The target is a lipolytic protein of the G-D-S-L family from Streptomyces. Its binding site spans several loops and helices and mixes aromatic, polar and charged side chains.

Target sequence: MPLGDSITDGHNAYPGGYRVALRQRLAADGHAVDFVGSLANGPVELGTRHHEGHSGWRIDQLDAHIRAWLRHSVPRTVLLLIGTNDMNQNYDTAQAPTRLARLIDHIQEARPVCEVFVATVPPQSNPTRERRVKAYNAALPEVVAAKGQRVHLVDMYDAMTTADLADGIHPNQAGHEKMARVWHGALRAVHAALTPAVSSPATCQAPRRPGRRIPAAPAE

The starting design is a helical minibinder of 68 residues: MKKVTLKTIKELEKESKNKKDFEKIFKIIDEIQDWFYSVMNDKYLDLMFLFDEVRAKVEIKYYDKYYK

The two are predicted to dock like this:
């Protein structure tokens, strides 16, 4: 389940966002994965175009609906990238890591065997928003480390620069391709995240070590 | 480009009786936001944030009604 905001959606500016290149990378590795969620966009030849990327949404807004989405979509794996709008809206940014921790807890309670990948949010061109982004991202390692071995930190921030942004906030085409590379590297590091779907909503593998940071993908 | 106002979206929401009526509203908002994301840049961020707020309000009502 691609879970987040407008960065996950990609809109018609970048149809399917990072999900296009991510699907291609996974297919090239021989992985038959389905993206799930209540929304759908992107090129029809992609196959599964579903996501939970809600444009303009904050952490608390995802948290209010997450149990219903997980019950309907029943994901094996969650790709969580959220917090950009909490920073843009200046929405009690000091408590944003605590809101993220609660969202992760609710995902684990609803789907205890799912793998959850939690990304740092991309850099922004505006200095005030970028300071908030840095402070938020700096708190994420401790949040993830407290969640156990099925929750993984993904360093999306360090894989990108402001040159990868279309408007100083949202990724451009190159930005989406870099995000797909980072997600792909993270998913390959966790075998349970890529087990084929066989109509069983709880097919996650045996537990591993407590949650740890997954390194950013190498520059190509 | 079709001319749409915040008043028009609010009127369509009030008349919505099922999932399909909400999906029509989301399609209209998607077209407006896609236009902003394709032609707008950092100069129009405040207007883009306003449409993000409108979308979020309509989506929240949709999920509260049909996704329990």
């Amino acid at each position: 389940m691609p879970l987040g905001d407008s960065i996950t959606d990609g809109h018609n500016a970048y149809p399917g966002g990072y999900r296009v290149a991510l699907r291609q990378r996974l297919a090239a590795d021989g992985h038959a994965v389905d993206f799930v969620g209540s929304l759908a966009n992107g090129p029809v030849e992609l196959g599964t175009r579903h996501h939970e990327g809600h444009s303009g949404w904050r952490i608390d807004q995802l948290d209010a609906h997450i149990r219903a989405w997980l019950r309907h979509s029943v994901p094996r794996t969650v790709l969580l990238l959220i917090g950009t709008n909490d920073m843009n809206q200046n929405y009690d940014t000091a408590q944003a890591p605590t809101r993220l921790a609660r969202l992760i807890d609710h995902i684990q309670e609803a789907r205890p065997v799912c793998e959850v990948f939690v990304a740092t949010v991309p850099p922004q061109s505006n200095p005030t928003r970028e300071r908030r982004v840095k402070a938020y991202n700096a708190a994420l390692p401790e949040v993830v480390a407290a969640k156990g071995q099925r929750v993984h930190l993904v360093d999306m921030y360090d894989a990108m620069t402001t040159a990868d942004l279309a408007d100083g906030i949202h990724p451009n085409q190159a930005g989406h391709e870099k995000m797909a590379r980072v997600w792909h590297g993270a998913l390959r590091a966790v075998h349970a995240a890529l087990t084929p779907a066989v109509s069983s909503p709880a097919t996650c593998q045996a537990p591993r070590r407590p949650g740890r940071r997954i390194p950013a993908a190498p520059a190509e | 480009m079709k001319k749409v106002t915040l008043k028009t979206i609010k009127e369509l929401e009030k008349e919505s009786k099922n999932k399909k009526d909400f999906e029509k509203i989301f399609k209209i908002i998607d077209e407006i936001q896609d236009w902003f994301y394709s032609v707008m840049n950092d100069k129009y961020l405040d207007l883009m944030f306003l449409f993000d707020e409108v979308r979020a309000k309509v989506e929240i009502k949709y999920y509260d009604k049909y996704y329990k």

On the target, the site runs from H11, I169 and H170, past S55 and W57, to H65 and W69. Every structure and outcome described here is computed, and none is measured. Each round mutates the template, meaning the best design so far, and is judged against it.

Q: Binder D52, in helix 3, hydrogen-bonds to target S55 and rests against G56. What does D52→S do?

A: The variant ranks far lower than the template, and no reliable pose is predicted. Serine may be too short to stand in for aspartate, or the negative charge may matter.

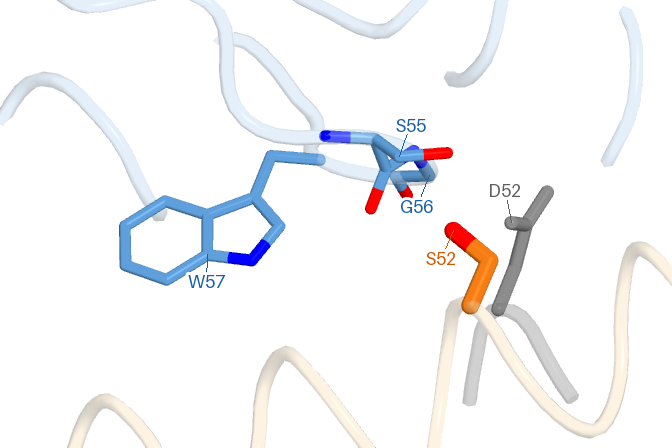
D52→S on the template's pose, with the old side chain gray, the new one orange, and target S55, G56 and W57 blue. Only one of the repeated predictions is pictured each time, with dashes for its possible hydrogen bonds; only those that persist from model to model count as bonds in the text.

Q: Binder Y37, in helix 2, lies against target H11 and H170 and hydrogen-bonds to S55. Binder D64, in helix 3, hydrogen-bonds to target H65. How does Y37→K + D64→Y fare?

A: It scores far below the template, with its placement uncertain. Lysine may fit poorly among the histidines, and tyrosine may not replace the aspartate's bond, but the effects cannot be separated.

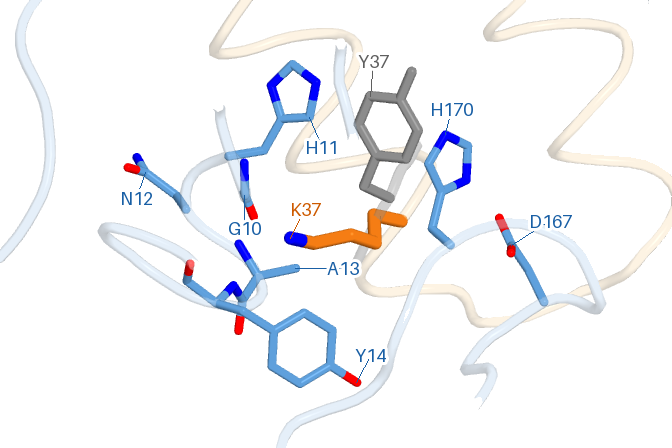
Y37→K on the template's pose, near target H11, N12 and H170.

Q: What if Y37→L alone replaces the ring beside target H11, H170 and S55?

A: Predicted affinity is much lower, and the binder finds no dependable position. Leucine is hydrophobic but has neither a flat ring nor a hydroxyl, suggesting that the site wants one or both.

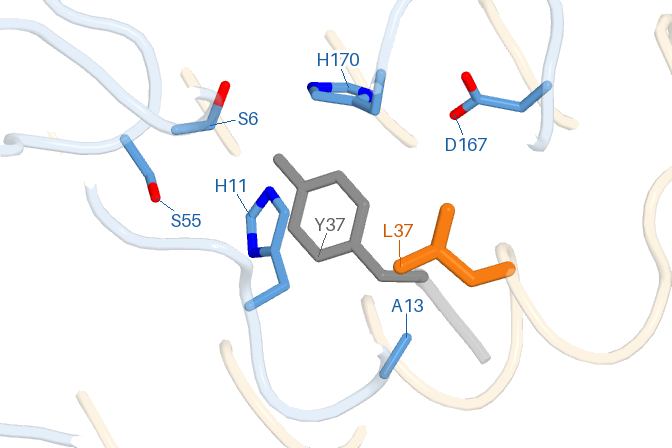
Y37→L beside target H11, S55 and H170.

Q: Binder L45, in helix 3, touches target I169. How does L45→M compare?

A: It ranks lower. The pose shifts, and methionine lies against target D167 instead. Branched leucine probably matches the nonpolar isoleucine better than a flexible chain does.

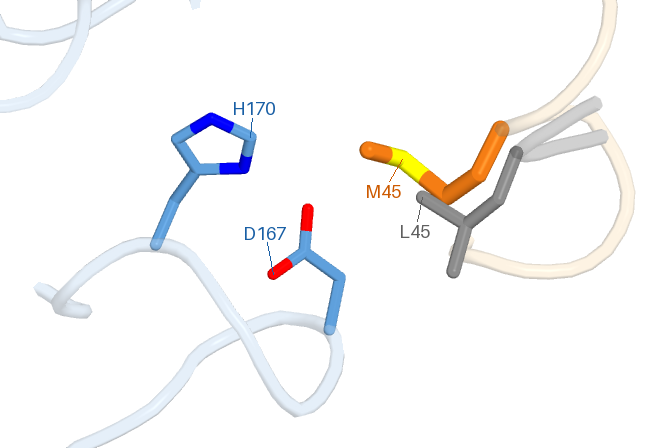
L45→M near target D167 and H170, with the template laid onto the variant's pose.

Q: Binder Y63, in helix 3, hydrogen-bonds to target S38 and nestles among H54, W57, H65 and W69. What follows from Y63→T?

A: The mutation is expected to reduce affinity sharply. No trustworthy complex emerges, perhaps because small, polar threonine leaves this aromatic patch uncovered and is also a poor helix former.

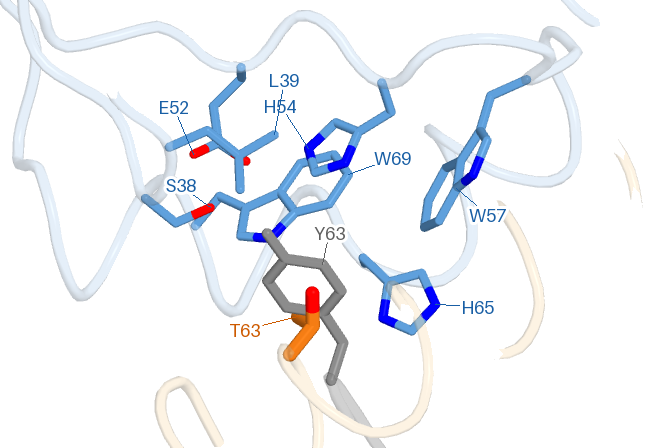
Y63→T among target S38, H54, W57, H65 and W69.

Q: The binder's last residue, K68, only grazes target A68, R71 and H72. What is the effect of K68→Y?

A: The variant is far inferior by the score and cannot be placed with confidence. The lysine's faint contacts do not explain so large a drop.

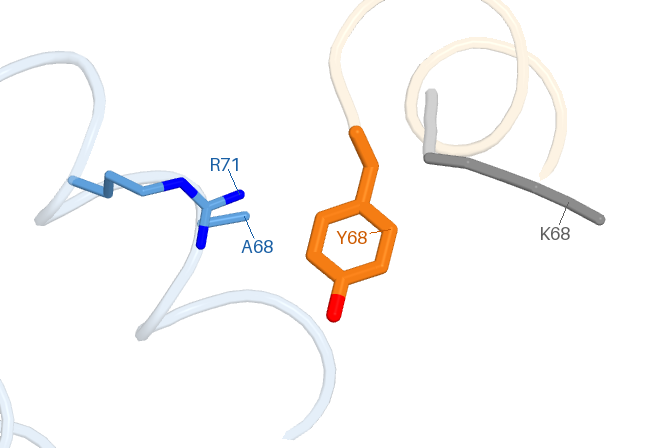
K68→Y near target A68 and R71.

Q: Binder Y67, in the terminal loop, leans on target S38, A68, W69 and H72. Where does Y67→T rank?

A: It ranks far lower, with no settled pose. A broad ring can span several neighbours, which threonine probably cannot reach.

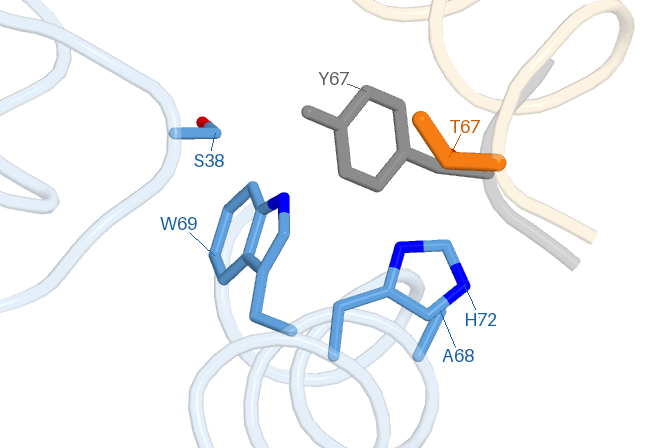
Y67→T on the template's pose, with target S38, A68, W69 and H72.

Q: K68→E reverses the side-chain charge where the binder brushes target A68, R71 and H72. What happens?

A: Predicted affinity is lower. E68 makes a backbone hydrogen bond with target R71, but no salt bridge appears. These contacts leave the loss unexplained.

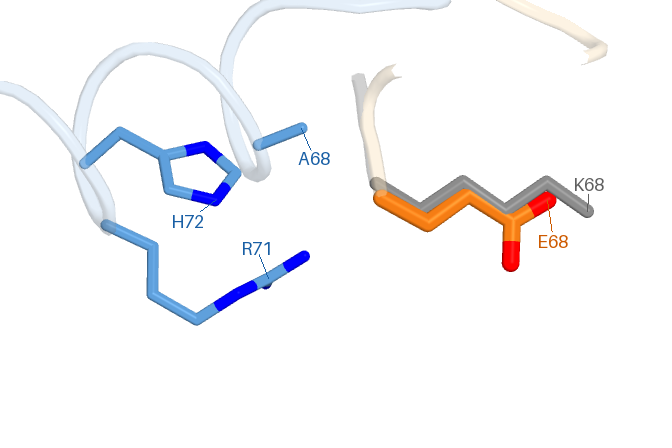
K68→E near target A68, R71 and H72, with the template laid onto the variant's pose.

Q: Y37→M + Y63→F removes the binder's ring beside target H11 and H170, along with the hydroxyls bonded to target S55 and S38. How does the pair score?

A: It scores below the template, and its pose is unreliable. Lost hydrogen bonds or poorer packing could be responsible, though neither mutation is tested alone.

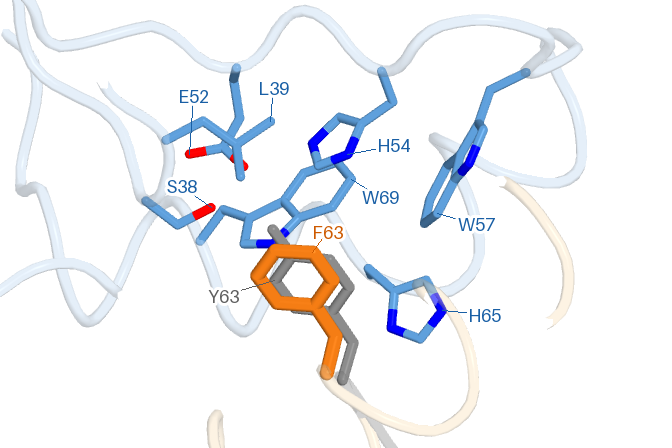
Y63→F among target S38, H54, W57, H65 and W69.

Q: Y37→H + S38→E puts a smaller ring by target H11, H170 and S55, and an acid in place of binder S38, which has no lasting target contact. What results?

A: The pair is inferior by the score, with no clear binding geometry. Histidine may lack tyrosine's reach, but the added charge could also contribute.

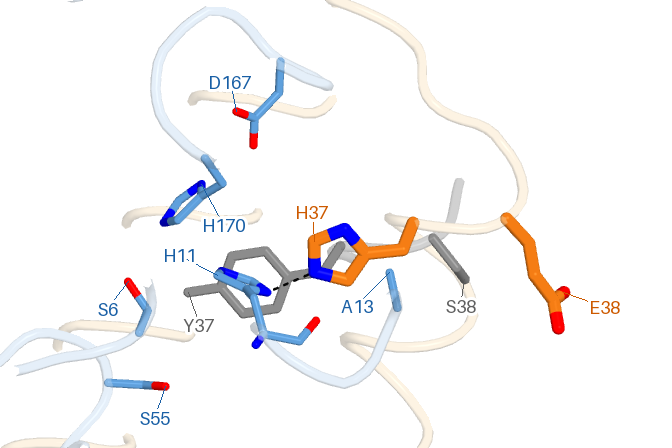
Y37→H + S38→E near target H11, S55 and H170.

Q: Binder E59, in helix 3, hydrogen-bonds to target H54 and lies along W57. What does E59→M bring?

A: A large reduction in affinity is expected, and the binder's position becomes uncertain. Methionine could plausibly still cover tryptophan, so the missing carboxylate is the likelier cause.

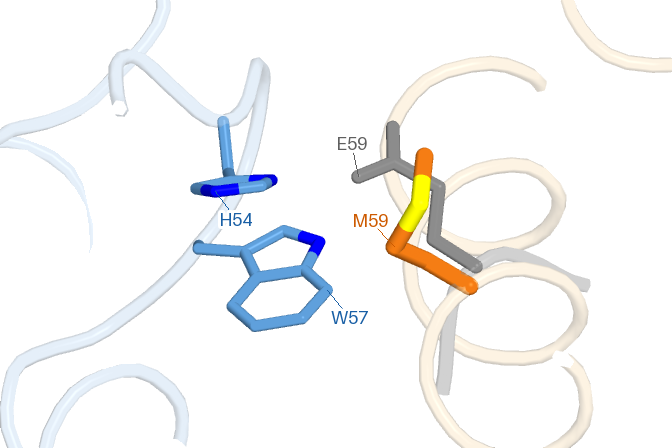
E59→M on the template's pose, beside target H54 and W57.

Q: Y67→S keeps a hydroxyl in the binder loop facing target S38, A68, W69 and H72. How does it do?

A: It scores far below the template and yields no convincing pose. Together with the threonine variant, this suggests that a hydroxyl on a short side chain cannot replace tyrosine's large surface.

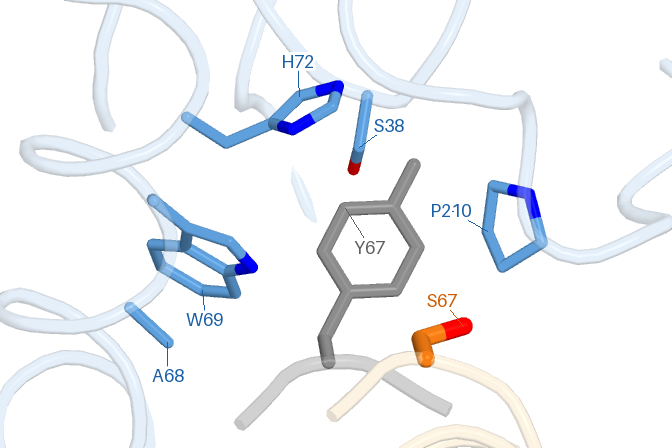
Y67→S with target S38, A68, W69, H72 and P210.

Q: Binder F49, in helix 3, sits against target N88, R129 and I169. What comes of F49→D?

A: Predicted affinity is far lower, and the complex is poorly defined. Any attraction to the arginine apparently fails to repay the loss of the ring and the cost of putting a charge near isoleucine.

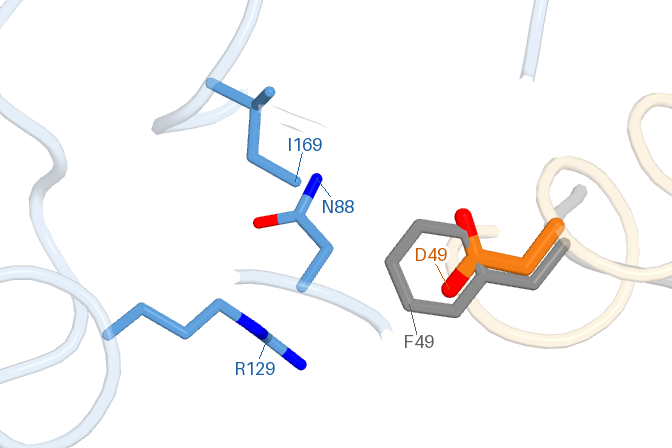
F49→D on the template's pose, with target N88, R129 and I169.

Q: Binder R55, in helix 3, makes no consistent contact with the target. How does R55→K compare?

A: It ranks higher and replaces the starting design as the template. Binder K55 hydrogen-bonds to the backbone of target S55, while binder F49 and A56 lose their packing against target R129 and W57, respectively. The charge is unchanged, so the gain may come from lysine's smaller tip fitting against the backbone.

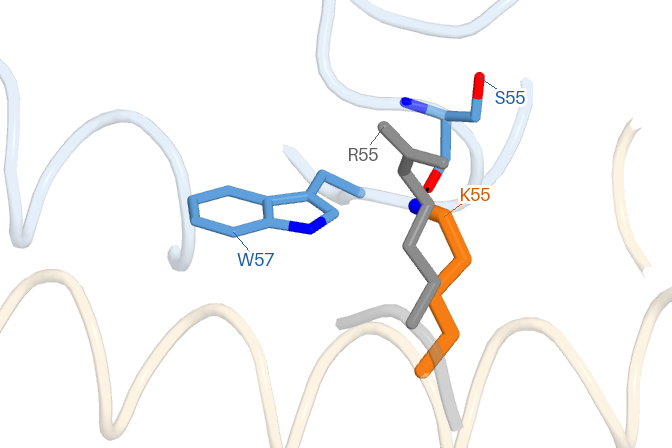
R55→K beside target S55 and W57.

Q: Binder F49 now contacts target N88 and I169, and binder A56, also in helix 3, just skims target W57 and Q61. What about F49→Y + A56→T?

A: This variant is far inferior by the score and lacks a credible pose. The tyrosine hydroxyl might crowd its site, or beta-branched threonine might strain the helix; the round cannot tell which.

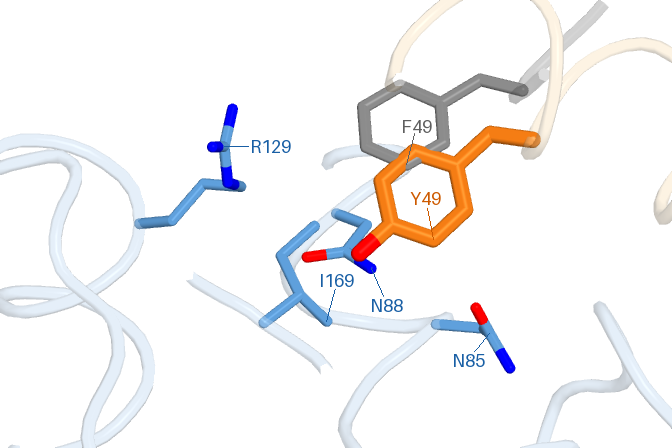
F49→Y on the template's pose, with target N85, N88, R129 and I169.

Q: Binder Q33, in helix 2, rests on target H11. What does Q33→E change?

A: It is expected to enhance affinity and joins K55 in the template. Glutamate keeps the H11 contact and forms a salt bridge with target R213, which seems to outweigh the nearby negative charge of target D9. Binder Y62 and Y67 also gain contacts with target P210 and P207, respectively.

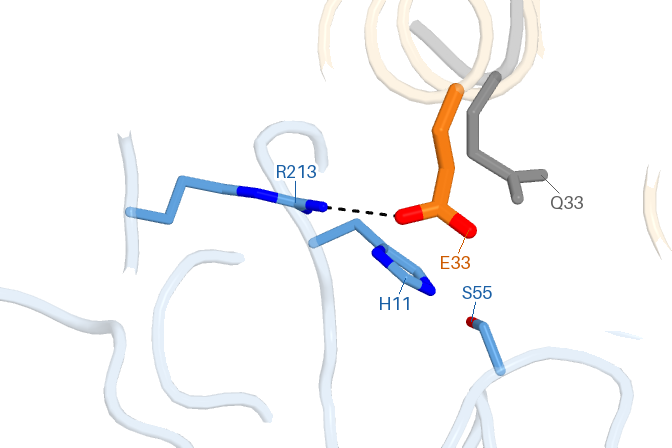
Q33→E with target H11, S55 and R213.

Q: Binder E33 touches target H11 and pairs with R213, close to the like-charged D9. Where does E33→V land?

A: It scores far below the template, with no well-defined placement. Valine removes any repulsion but also the salt bridge. Since glutamine supports an interface here too, length and polarity probably count alongside charge.

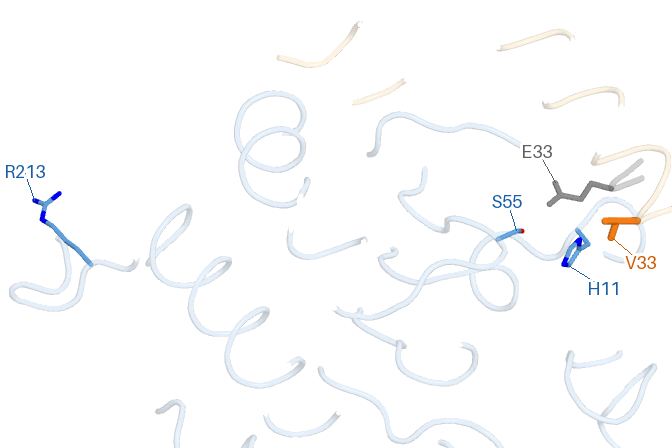
E33→V with target H11, S55 and R213.

Q: Binder D42, early in helix 3, scarcely reaches target D167. Binder Y63 hydrogen-bonds to target S38 and contacts H54, W57 and H65. How does D42→E + Y63→L fare?

A: The pair is superior by the score, and both mutations enter the template. E42 rests against target D167 despite their like charges, while L63 keeps contact with target W57 and H65 but gives up S38 and H54. Binder Y37 gains packing with target S6, and binder L45 with target D167. Packing is lost between binder D34 and target N12, and between binder Y67 and target S38. Leucine may supply the hydrophobic bulk that threonine lacks, but neither mutation can be credited alone.

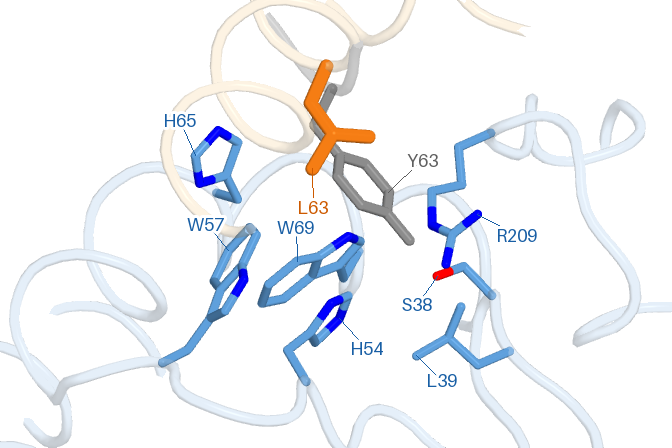
Y63→L among target S38, H54, W57 and H65.

The best design overall carries Q33→E + D42→E + R55→K + Y63→L. It ranks far higher than the start, and its interface is predicted with confidence.

Final sequence: MKKVTLKTIKELEKESKNKKDFEKIFKIIDEIEDWFYSVMNEKYLDLMFLFDEVKAKVEIKYLDKYYK

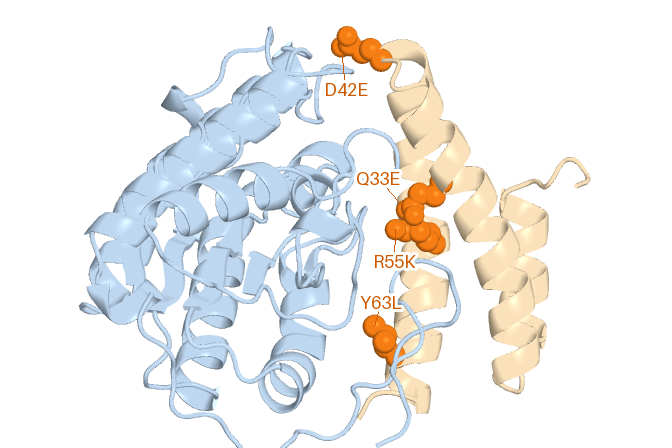
The final complex, with the target pale blue, the binder pale orange, and side chains that differ from the start as orange spheres.

The predictions favor a binder that lays large side chains along this site. These are tyrosine at 37 against target S6, H11 and H170, leucine at 45 and phenylalanine at 49 around target I169, and tyrosine at 67, which ends up beside target P207 and R208. Binder position 63 appears to need hydrophobic bulk against target W57 and H65, and leucine serves, at least alongside E42.

Among polar residues, the predictions favor aspartate at 52 by target G56, lysine at 55 reaching the backbone of target S55, and glutamates at 33 and 59, which pair with target R213 and R209 in the final model. Binder D30 and D34 also form salt bridges with this arginine-rich loop, though no round tests them.

The predictions argue against small polar residues at binder positions 63 and 67, an acid at 49, serine at 52, methionine at 45, and aliphatic replacements at 33, 37 or 59. They also favor keeping the terminal K68, for reasons its contacts do not reveal.